Antibody substitutions against a Methylobacterium type III secretion protein

A glutamate, set just after a glycine and a proline in a loop, marks one edge of this site on a Methylobacterium type III secretion protein. Nearby lie helical leucines, a strand phenylalanine, an aspartate and arginines. The binder is an antibody Fv.

Target sequence: MPARTSGAGVAYSDGSTIGEALRALLGPEAGLDADGRVRLDFRGDVTLVLECPAGAEVAFLHAAVLRSDAAEHLRSALSWNLFGLPLPGAWLAFDAPERTILLCRTVPRRCDGGQLDTILAEHLGAVATLRERFAAASGEPEAAQPFASESYTFRL

Starting Fv: VH: QVQLKQSGAELVRPGASVKLSCKASGYTSTSYYINWLKKRPGQGLEWIARILFSIEYLYYNENFKDKATLTAEKSSSNVYMQLSSLTSEDSAVYFCARIFNDKDNPSARYMGVWGTGTTVTVSS VL: DIVMTQSQKFMSTSGGDRVSITCKTSQNVDGYLAWFQQKPGQSPKLLIYSASKRYTGVSDRFTGSGSGTEFIFTISYAQSEDLADYFCHQTKTSLQTFGAGTKLELK

A model of the two together, with the target as the first chain:
């Protein structure tokens, strides 16, 4: 296993699994469960879920942004997917069984603890931003914005 | 060069709260743990809690989770521990300590850098 | 919880002798064990980590050994500056625990 110092940006390895990165970041008891998942609970009712599906080339990180199936919220989520997300390479998805809008991204199946720390920090920040956007948007439908504003979407 | 500066001694009344600080300096990375520990005379050290500064990931000793609350202030590089509902049992020296990882086994983590300690005295 | 037991509360030295302090753990800690020195009025100082590795700047007079549930800290040639409390610490579990300590005194 590649060496790691007390300074988190000092030693990176392209050979570490997500399980090894979790243990480096969170301690020797950390790891994926039998289904390849781990849940990390944070202050403010934020839970990050990291999943490593069997046979997939990447892992997935997701977190709830809003519990809703309202059409206006789903439209906002789709609209923001088109160039409006605060985290490049992420997307909003609807978890129909839980009636919940999730922020999702891919995670390399190999990363070290420092890389994982960065990935988690980026996702937490994006969740906070999107929760604020949904709260601010509750008074007006997304489709009511004037097209003359500097934001626009492609519509077919 | 990594240093942990702790706030000064506190004399407080029973039932009050106190907020202790620990400031990290000497490095630019935010990916580090700060641990808090309690030392009473004639007793061993007790581990209270830790916080991963970068993402504020918290873990508390169950015996302290109704007593201590950890927070971080990234603008000042401070970690705080608030102790609530103080009693004479809370009179102690409180240390903060920063983790380092064994480079040969990064899951092995140890307290290499310690603050100088903050004495809290709860008077009747 | 992993209970850390240092059966010797006090040990004496005449100076120049070999001193060994034991630490027993209630469960296997897989070598995730450290030894600390603390002098009166000072912060703890890390001496040994991962059971047997010396921390930066620590004299080679200090060694650690053992595995599983039994660990030994040894001072090969005790000096007056070594008069202190010594305690073990395990980091195998998320709940971290410490030994009560062994005080090294002048005989």
């Amino acid at each position: 296993m590649p060496a790691r110092t007390s300074g988190a940006g000092v030693a990176y390895s392209d050979g570490s699994t997500i399980g090894e990165a979790l243990r480096a970041l969170l301690g020797p008891e950390a790891g994926l469960d039998a289904d390849g998942r781990v849940r990390l609970d944070f202050r403010g009712d934020v839970t990050l879920v990291l999943e490593c599906p069997a046979g997939a080339e990447v892992a997935f990180l997701h977190a709830a942004v809003l519990r809703s199936d309202a059409a206006e919220h789903l439209r906002s989520a789709l609209s923001w997917n088109l160039f409006g997300l605060p985290l490049p390479g992420a997307w909003l998805a609807f978890d129909a069984p839980e009636r919940t809008i999730l922020l999702c991204r891919t995670v390399p199946r190999r990363c070290d603890g420092g890389q994982l720390d960065t990935i988690l920090a980026e996702h937490l920040g994006a969740v906070a931003t999107l929760r604020e956007r949904f709260a601010a948007a509750s008074g007006e439908p997304e489709a009511a914005q004037p097209f003359a504003s500097e934001s626009y979407t492609f519509r077919l | 060069q990594v240093q942990l500066k702790q706030s000064g001694a506190e004399l407080v009344r029973p039932g009050a709260s106190v907020k202790l600080s620990c400031k990290a300096s000497g490095y630019t990375s935010t990916s580090y743990y700060i641990n808090w520990l309690k030392k009473r005379p004639g007793q061993g050290l007790e581990w209270i809690a830790r916080i991963l500064f970068s993402i504020e990931y918290l873990y508390y000793n169950e015996n302290f989770k109704d007593k201590a609350t950890l927070t971080a202030e990234k603008s000042s590089s401070n970690v705080y521990m608030q102790l609530s509902s103080l009693t004479s049992e809370d009179s102690a020296v409180y240390f903060c300590a920063r983790i380092f990882n064994d480079k040969d086994n990064p899951s092995a983590r140890y307290m290499g850098v310690w603050g100088t300690g903050t004495t809290v005295t709860v008077s009747s | 919880d992993i209970v850390m037991t240092q059966s010797q509360k006090f040990m004496s030295t005449s100076g120049g002798d070999r001193v060994s302090i034991t630490c027993k753990t209630s469960q296997n800690v897989d070598g995730y064990l450290a030894w600390f020195q603390q002098k009166p009025g000072q912060s703890p100082k890390l001496l040994i980590y991962s059971a047997s590795k010396r921390y930066t700047g620590v004299s080679d007079r200090f060694t650690g050994s053992g595995s599983g549930t039994e660990f030994i800290f040894t001072i090969s040639y005790a000096q007056s500056e070594d008069l202190a409390d010594y305690f073990c610490h395990q980091t195998k579990t998320s709940l971290q625990t410490f030994g009560a300590g062994t005080k090294l005194e002048l005989k």

All structures and outcomes here are computed predictions, with no measured affinities behind them. Binder residues are marked HC (heavy chain) or LC (light chain), numbered sequentially along each chain; unmarked residues belong to the target. Each mutant is made from and compared with the incumbent, the best design so far.

1. How does HC Y57F affect recognition of the target? Predicted recognition suffers. Either ring at this CDR-H2 position lies against Leu26, Leu40 and Phe42, so the contacts do not explain why losing the hydroxyl matters.

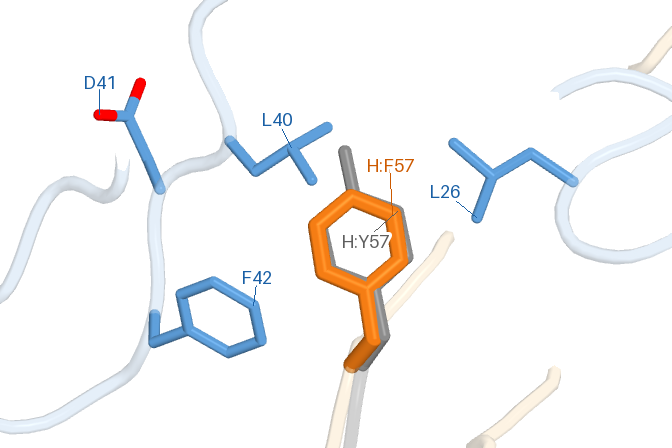
HC Y57F near Leu26, Leu40 and Phe42, with the old side chain gray, the new one orange and target residues blue. Each close-up shows one of several predicted models, with close polar atoms joined by dashes; a bond that most other predictions lack is treated as absent in the text.

2. Suppose HC S107D is introduced: is binding predicted to drop? No, it should stay about level. In CDR-H3, the serine's contacts with Arg23 and Pro28 give way to a salt bridge with Arg23. The pose shifts, HC Pro106 leaves Ala24, and HC Arg109 trades its hold on Leu26 for backbone hydrogen bonds to Arg23 and Ala24. Gains and losses seem to cancel.

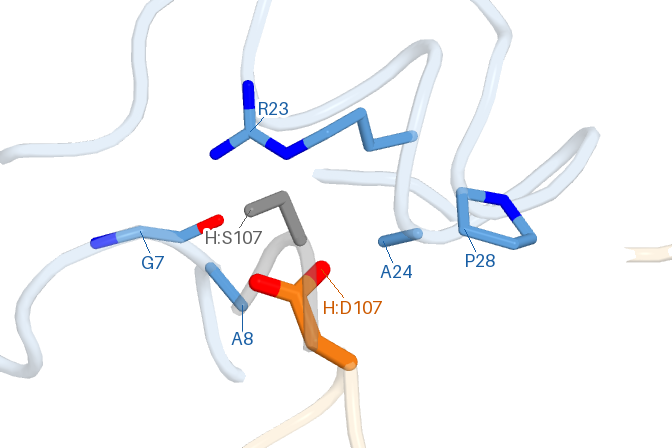
HC S107D near Arg23, Ala24 and Pro28.

3. Does HC L58F weaken the interaction? Yes, the modelled interaction weakens greatly. This CDR-H2 leucine only grazes Arg43, whereas phenylalanine presses against it. The extra contact does not account for the loss, though the ring may be too bulky here.

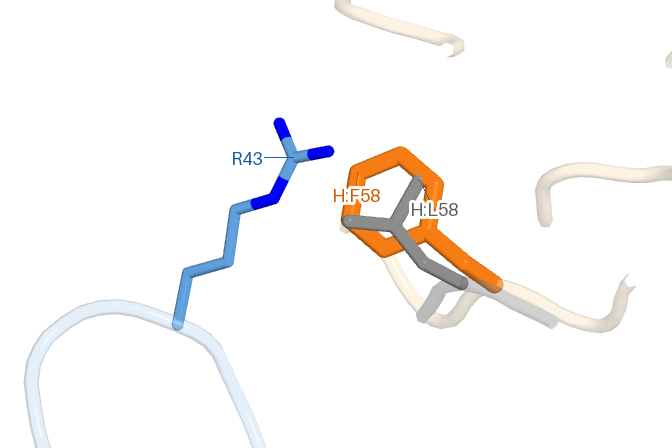
HC L58F beside Arg43.

4. After HC Y33F, does binding go down? Yes, predicted binding goes down. The CDR-H1 tyrosine hydrogen-bonds to the backbone of Leu25. Phenylalanine rests against Leu26 but cannot make that bond, which probably explains the decline.

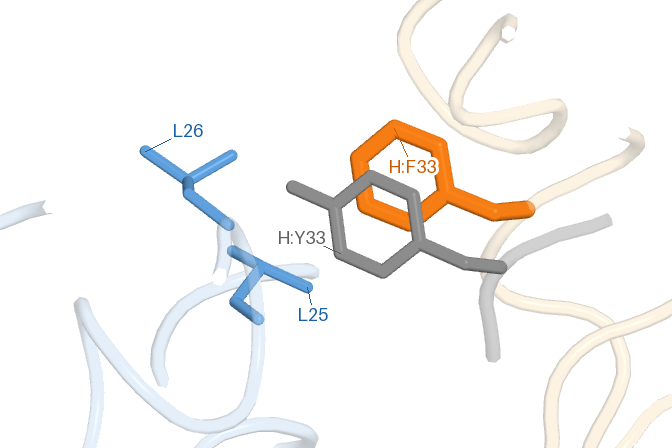
HC Y33F near Leu25 and Leu26.

5. What does HC L52F do to recognition? Predicted recognition suffers badly. The CDR-H2 leucine nestles against Leu25, but with phenylalanine the binder cannot be placed reliably, so its new contacts are unknown. The space may be too tight for a ring.

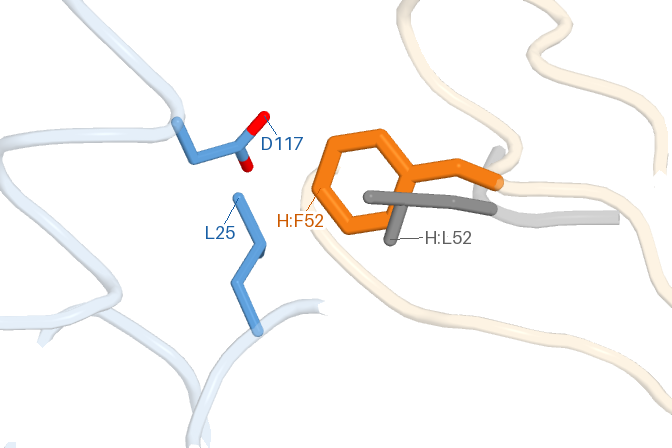
HC L52F laid onto the earlier design's pose, near Leu25 and Asp117.

6. With LC T93V in place, is binding expected to fall? Yes, it is predicted to fall. The CDR-L3 threonine sits against Glu29, while valine merely brushes Pro28 and Glu29, and HC Ser107 loses touch with Pro28. Since the two side chains are similar in size, polarity may be what suits this spot.

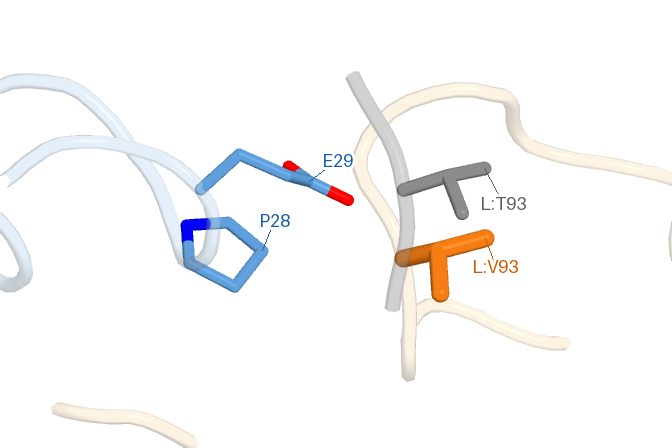
LC T93V near Pro28 and Glu29.

7. Does LC S94N loosen the interaction? No, the predicted interaction tightens. Like serine, asparagine at this CDR-L3 position hydrogen-bonds to Glu29 through both backbone and side chain. It also lies against the glutamate, suggesting that the longer amide fits more closely. This mutant becomes the incumbent.

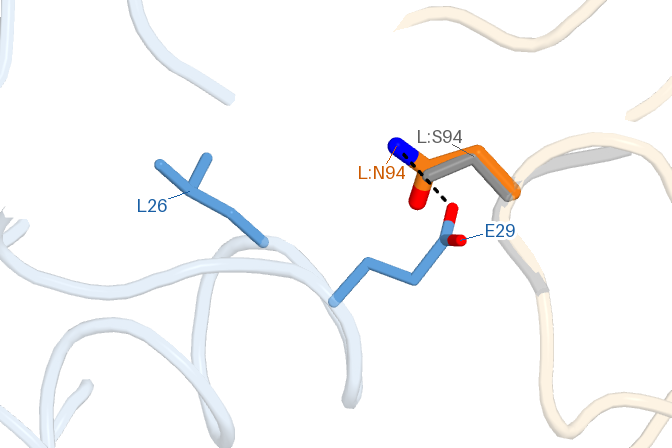
LC S94N near Leu26 and Glu29.

8. Once HC I55T is made, does binding decline? Yes, computed binding declines steeply. The CDR-H2 isoleucine occupies a hydrophobic patch formed by Phe42, Leu120, Ala121 and Leu124. Threonine reaches the same residues, but the pose shifts. It probably fills the space less well and brings a hydroxyl into oily surroundings.

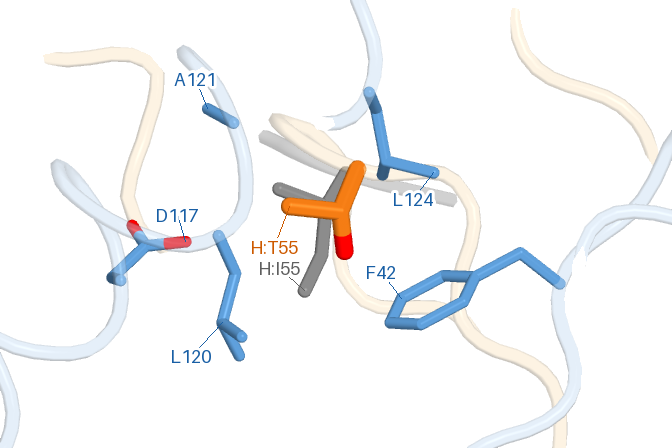
HC I55T near Phe42, Leu120, Ala121 and Leu124.

9. What effect does HC P106Y have on recognition? Predicted recognition is much poorer. The CDR-H3 proline touches Ala24. Tyrosine keeps that contact, extends to Ala11, Tyr12 and Ser13, and hydrogen-bonds to the Tyr12 backbone. These gains leave the result unexplained; perhaps the loop depends on proline's rigidity.

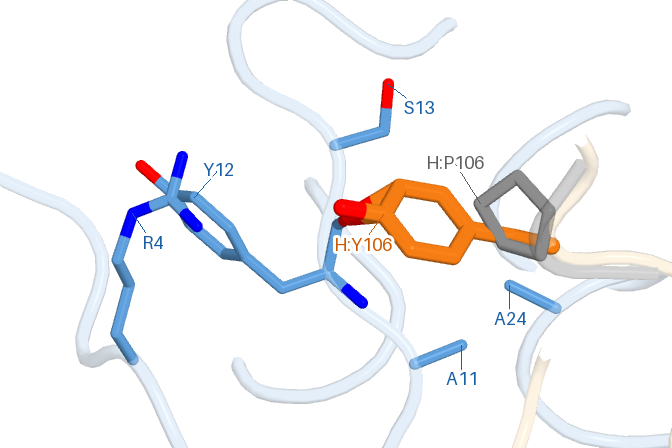
HC P106Y near Ala11, Tyr12, Ser13 and Ala24, with the old binder laid onto the new pose.

10. Assume HC S107A is introduced: is binding predicted to drop? No, it is predicted to rise. Serine touches Arg23 and Pro28, and alanine here touches only Arg23, so no new contact explains the gain. Possibly a methyl group is easier to bury than an unpaired hydroxyl. The new incumbent carries this substitution and LC S94N.

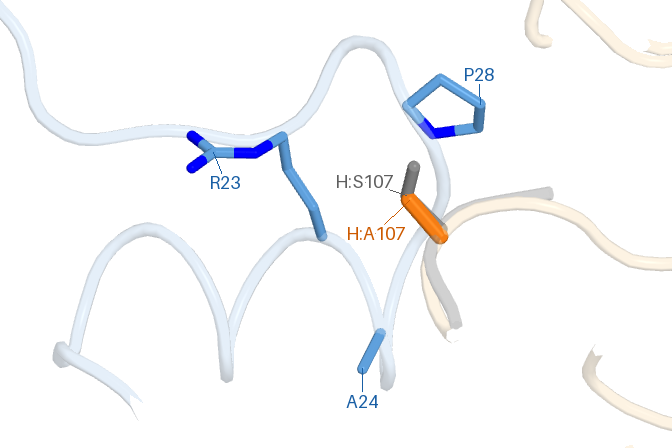
HC S107A near Arg23, Ala24 and Pro28.

11. Does HC Y57F weaken the interaction in this new background? Yes, it is predicted to weaken sharply. The ring still meets Leu26, Leu40 and Phe42, but neighbouring HC Glu56 loses its salt bridge with Arg43. Given both tests, the hydroxyl may help position CDR-H2, although no direct bond shows this.

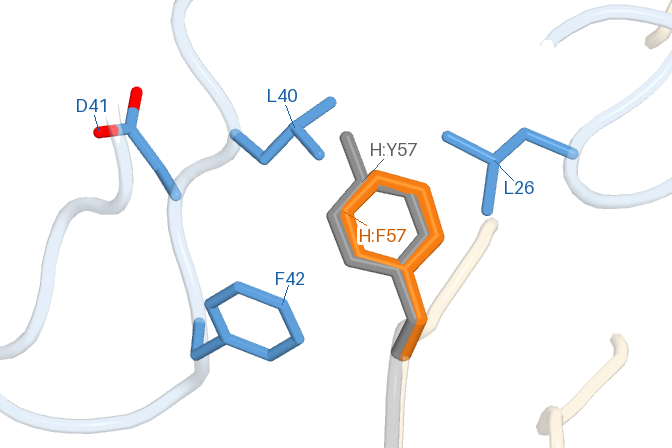
HC Y57F near Leu26, Leu40, Asp41 and Phe42.

12. After HC Y33W, does binding go down? No, predicted binding goes up. Tryptophan keeps tyrosine's hydrogen bond to the Leu25 backbone while moving its packing from Leu25 to Leu26, and HC Arg109 gains contact with Gly27. Phenylalanine also reached Leu26 but lacked a donor, so the combination of ring and donor seems to matter. This substitution joins the incumbent.

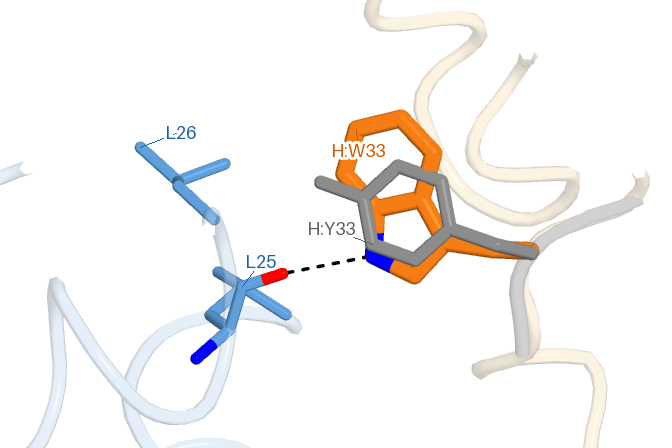
HC Y33W near Leu25 and Leu26, with the old binder laid onto the new pose.

13. How does HC Y27K affect recognition? Predicted recognition looks essentially the same. Neither side chain at this CDR-H1 position keeps lasting contact with the target, which probably explains the tolerance.

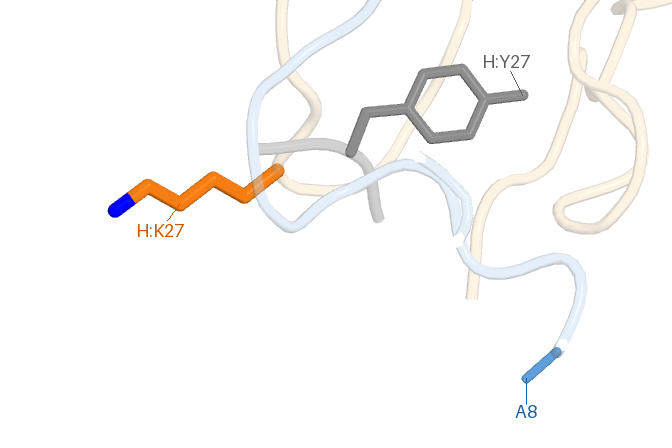
HC Y27K with target Ala8.

14. If LC T93R is introduced, should binding fall? No, it is predicted to hold roughly steady. Arginine keeps threonine's contact with Glu29 and adds a salt bridge, but LC Asn94 loses its side-chain hydrogen bond there. The neighbours may be competing for the same carboxylate.

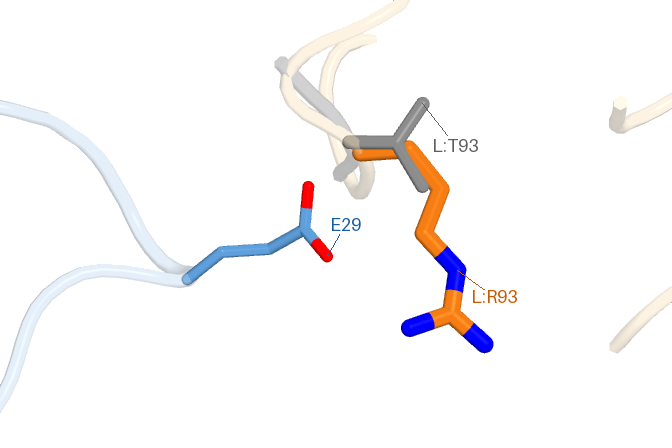
LC T93R beside Glu29.

15. Does HC R98H weaken the interaction? No, the modelled interaction is essentially unaffected. Neither residue, at the base of CDR-H3, consistently touches the target. Elsewhere, HC Arg109 releases Leu26 and hydrogen-bonds to the Ala24 backbone, while HC Arg50 takes up the Leu26 backbone, apparently an even exchange.

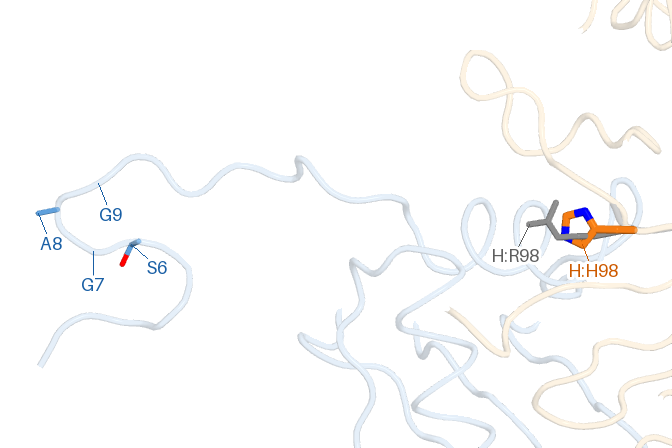
HC R98H with target Ser6, Gly7, Ala8 and Gly9.

16. Following HC S31N, does binding decrease? No, computed binding stays about level. The CDR-H1 serine hydrogen-bonds to Asp117, whereas asparagine simply rests against it. That bond seems replaceable, perhaps because HC Ser54 also engages the aspartate.

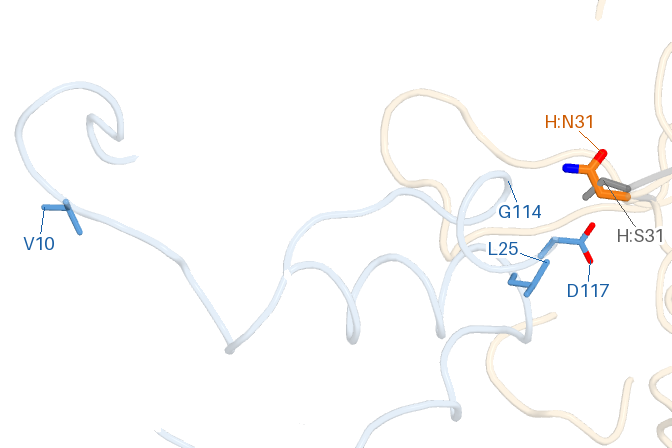
HC S31N near Val10, Leu25, Gly114 and Asp117.

17. What does HC Y32N do to recognition? Predicted recognition hardly changes. This CDR-H1 position has no persistent target contact before or after. HC Arg50 gains a hydrogen bond to the Leu26 backbone and HC Leu58 settles against Arg43, without evident benefit.

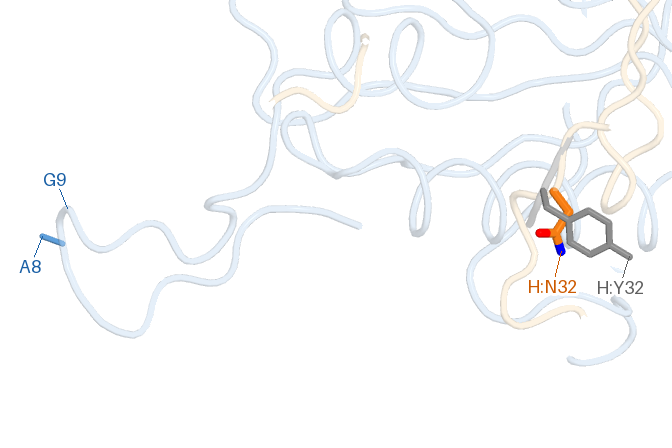
HC Y32N with target Ala8 and Gly9.

The best design overall is mutant 12, which combines LC S94N, HC S107A and HC Y33W. It is predicted to bind far better than the starting Fv, and its interface is modelled with confidence.

Final Fv: VH: QVQLKQSGAELVRPGASVKLSCKASGYTSTSYWINWLKKRPGQGLEWIARILFSIEYLYYNENFKDKATLTAEKSSSNVYMQLSSLTSEDSAVYFCARIFNDKDNPAARYMGVWGTGTTVTVSS VL: DIVMTQSQKFMSTSGGDRVSITCKTSQNVDGYLAWFQQKPGQSPKLLIYSASKRYTGVSDRFTGSGSGTEFIFTISYAQSEDLADYFCHQTKTNLQTFGAGTKLELK

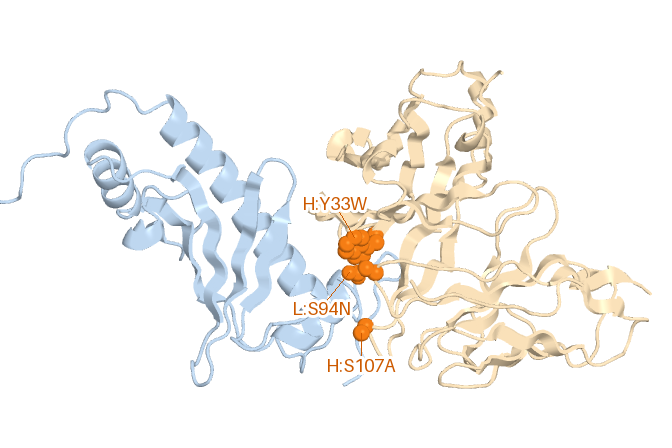
The final complex, with the target pale blue, the binder pale orange and side chains that differ from the start as orange spheres.

What does this target want from a binder? The predictions favor hydrophobic side chains from CDR-H2: HC Ile55 in the patch of Phe42, Leu120, Ala121 and Leu124, HC Leu52 against Leu25, and HC Tyr57, hydroxyl included, over Leu26, Leu40 and Phe42. Along the backbone from Ala24 to Leu26 they favor hydrogen-bond donors, above all tryptophan at HC 33, accompanied by HC Tyr59, HC Asn101 and HC Arg109. Compact HC Pro106 and HC Ala107 suit the surface around Arg23, Ala24 and Pro28.

At the edges, the predictions favor polar partners, with LC Thr93 and LC Asn94 at Glu29. The final model also pairs HC Ser31 and HC Ser54 with Asp117, and HC Glu56 with Arg43.

They argue against phenylalanine at HC 33, 52, 57 or 58, tyrosine at HC 106, threonine at HC 55 and valine at LC 93. New salt bridges to Arg23 or Glu29 bring no predicted gain where they come at the cost of existing contacts.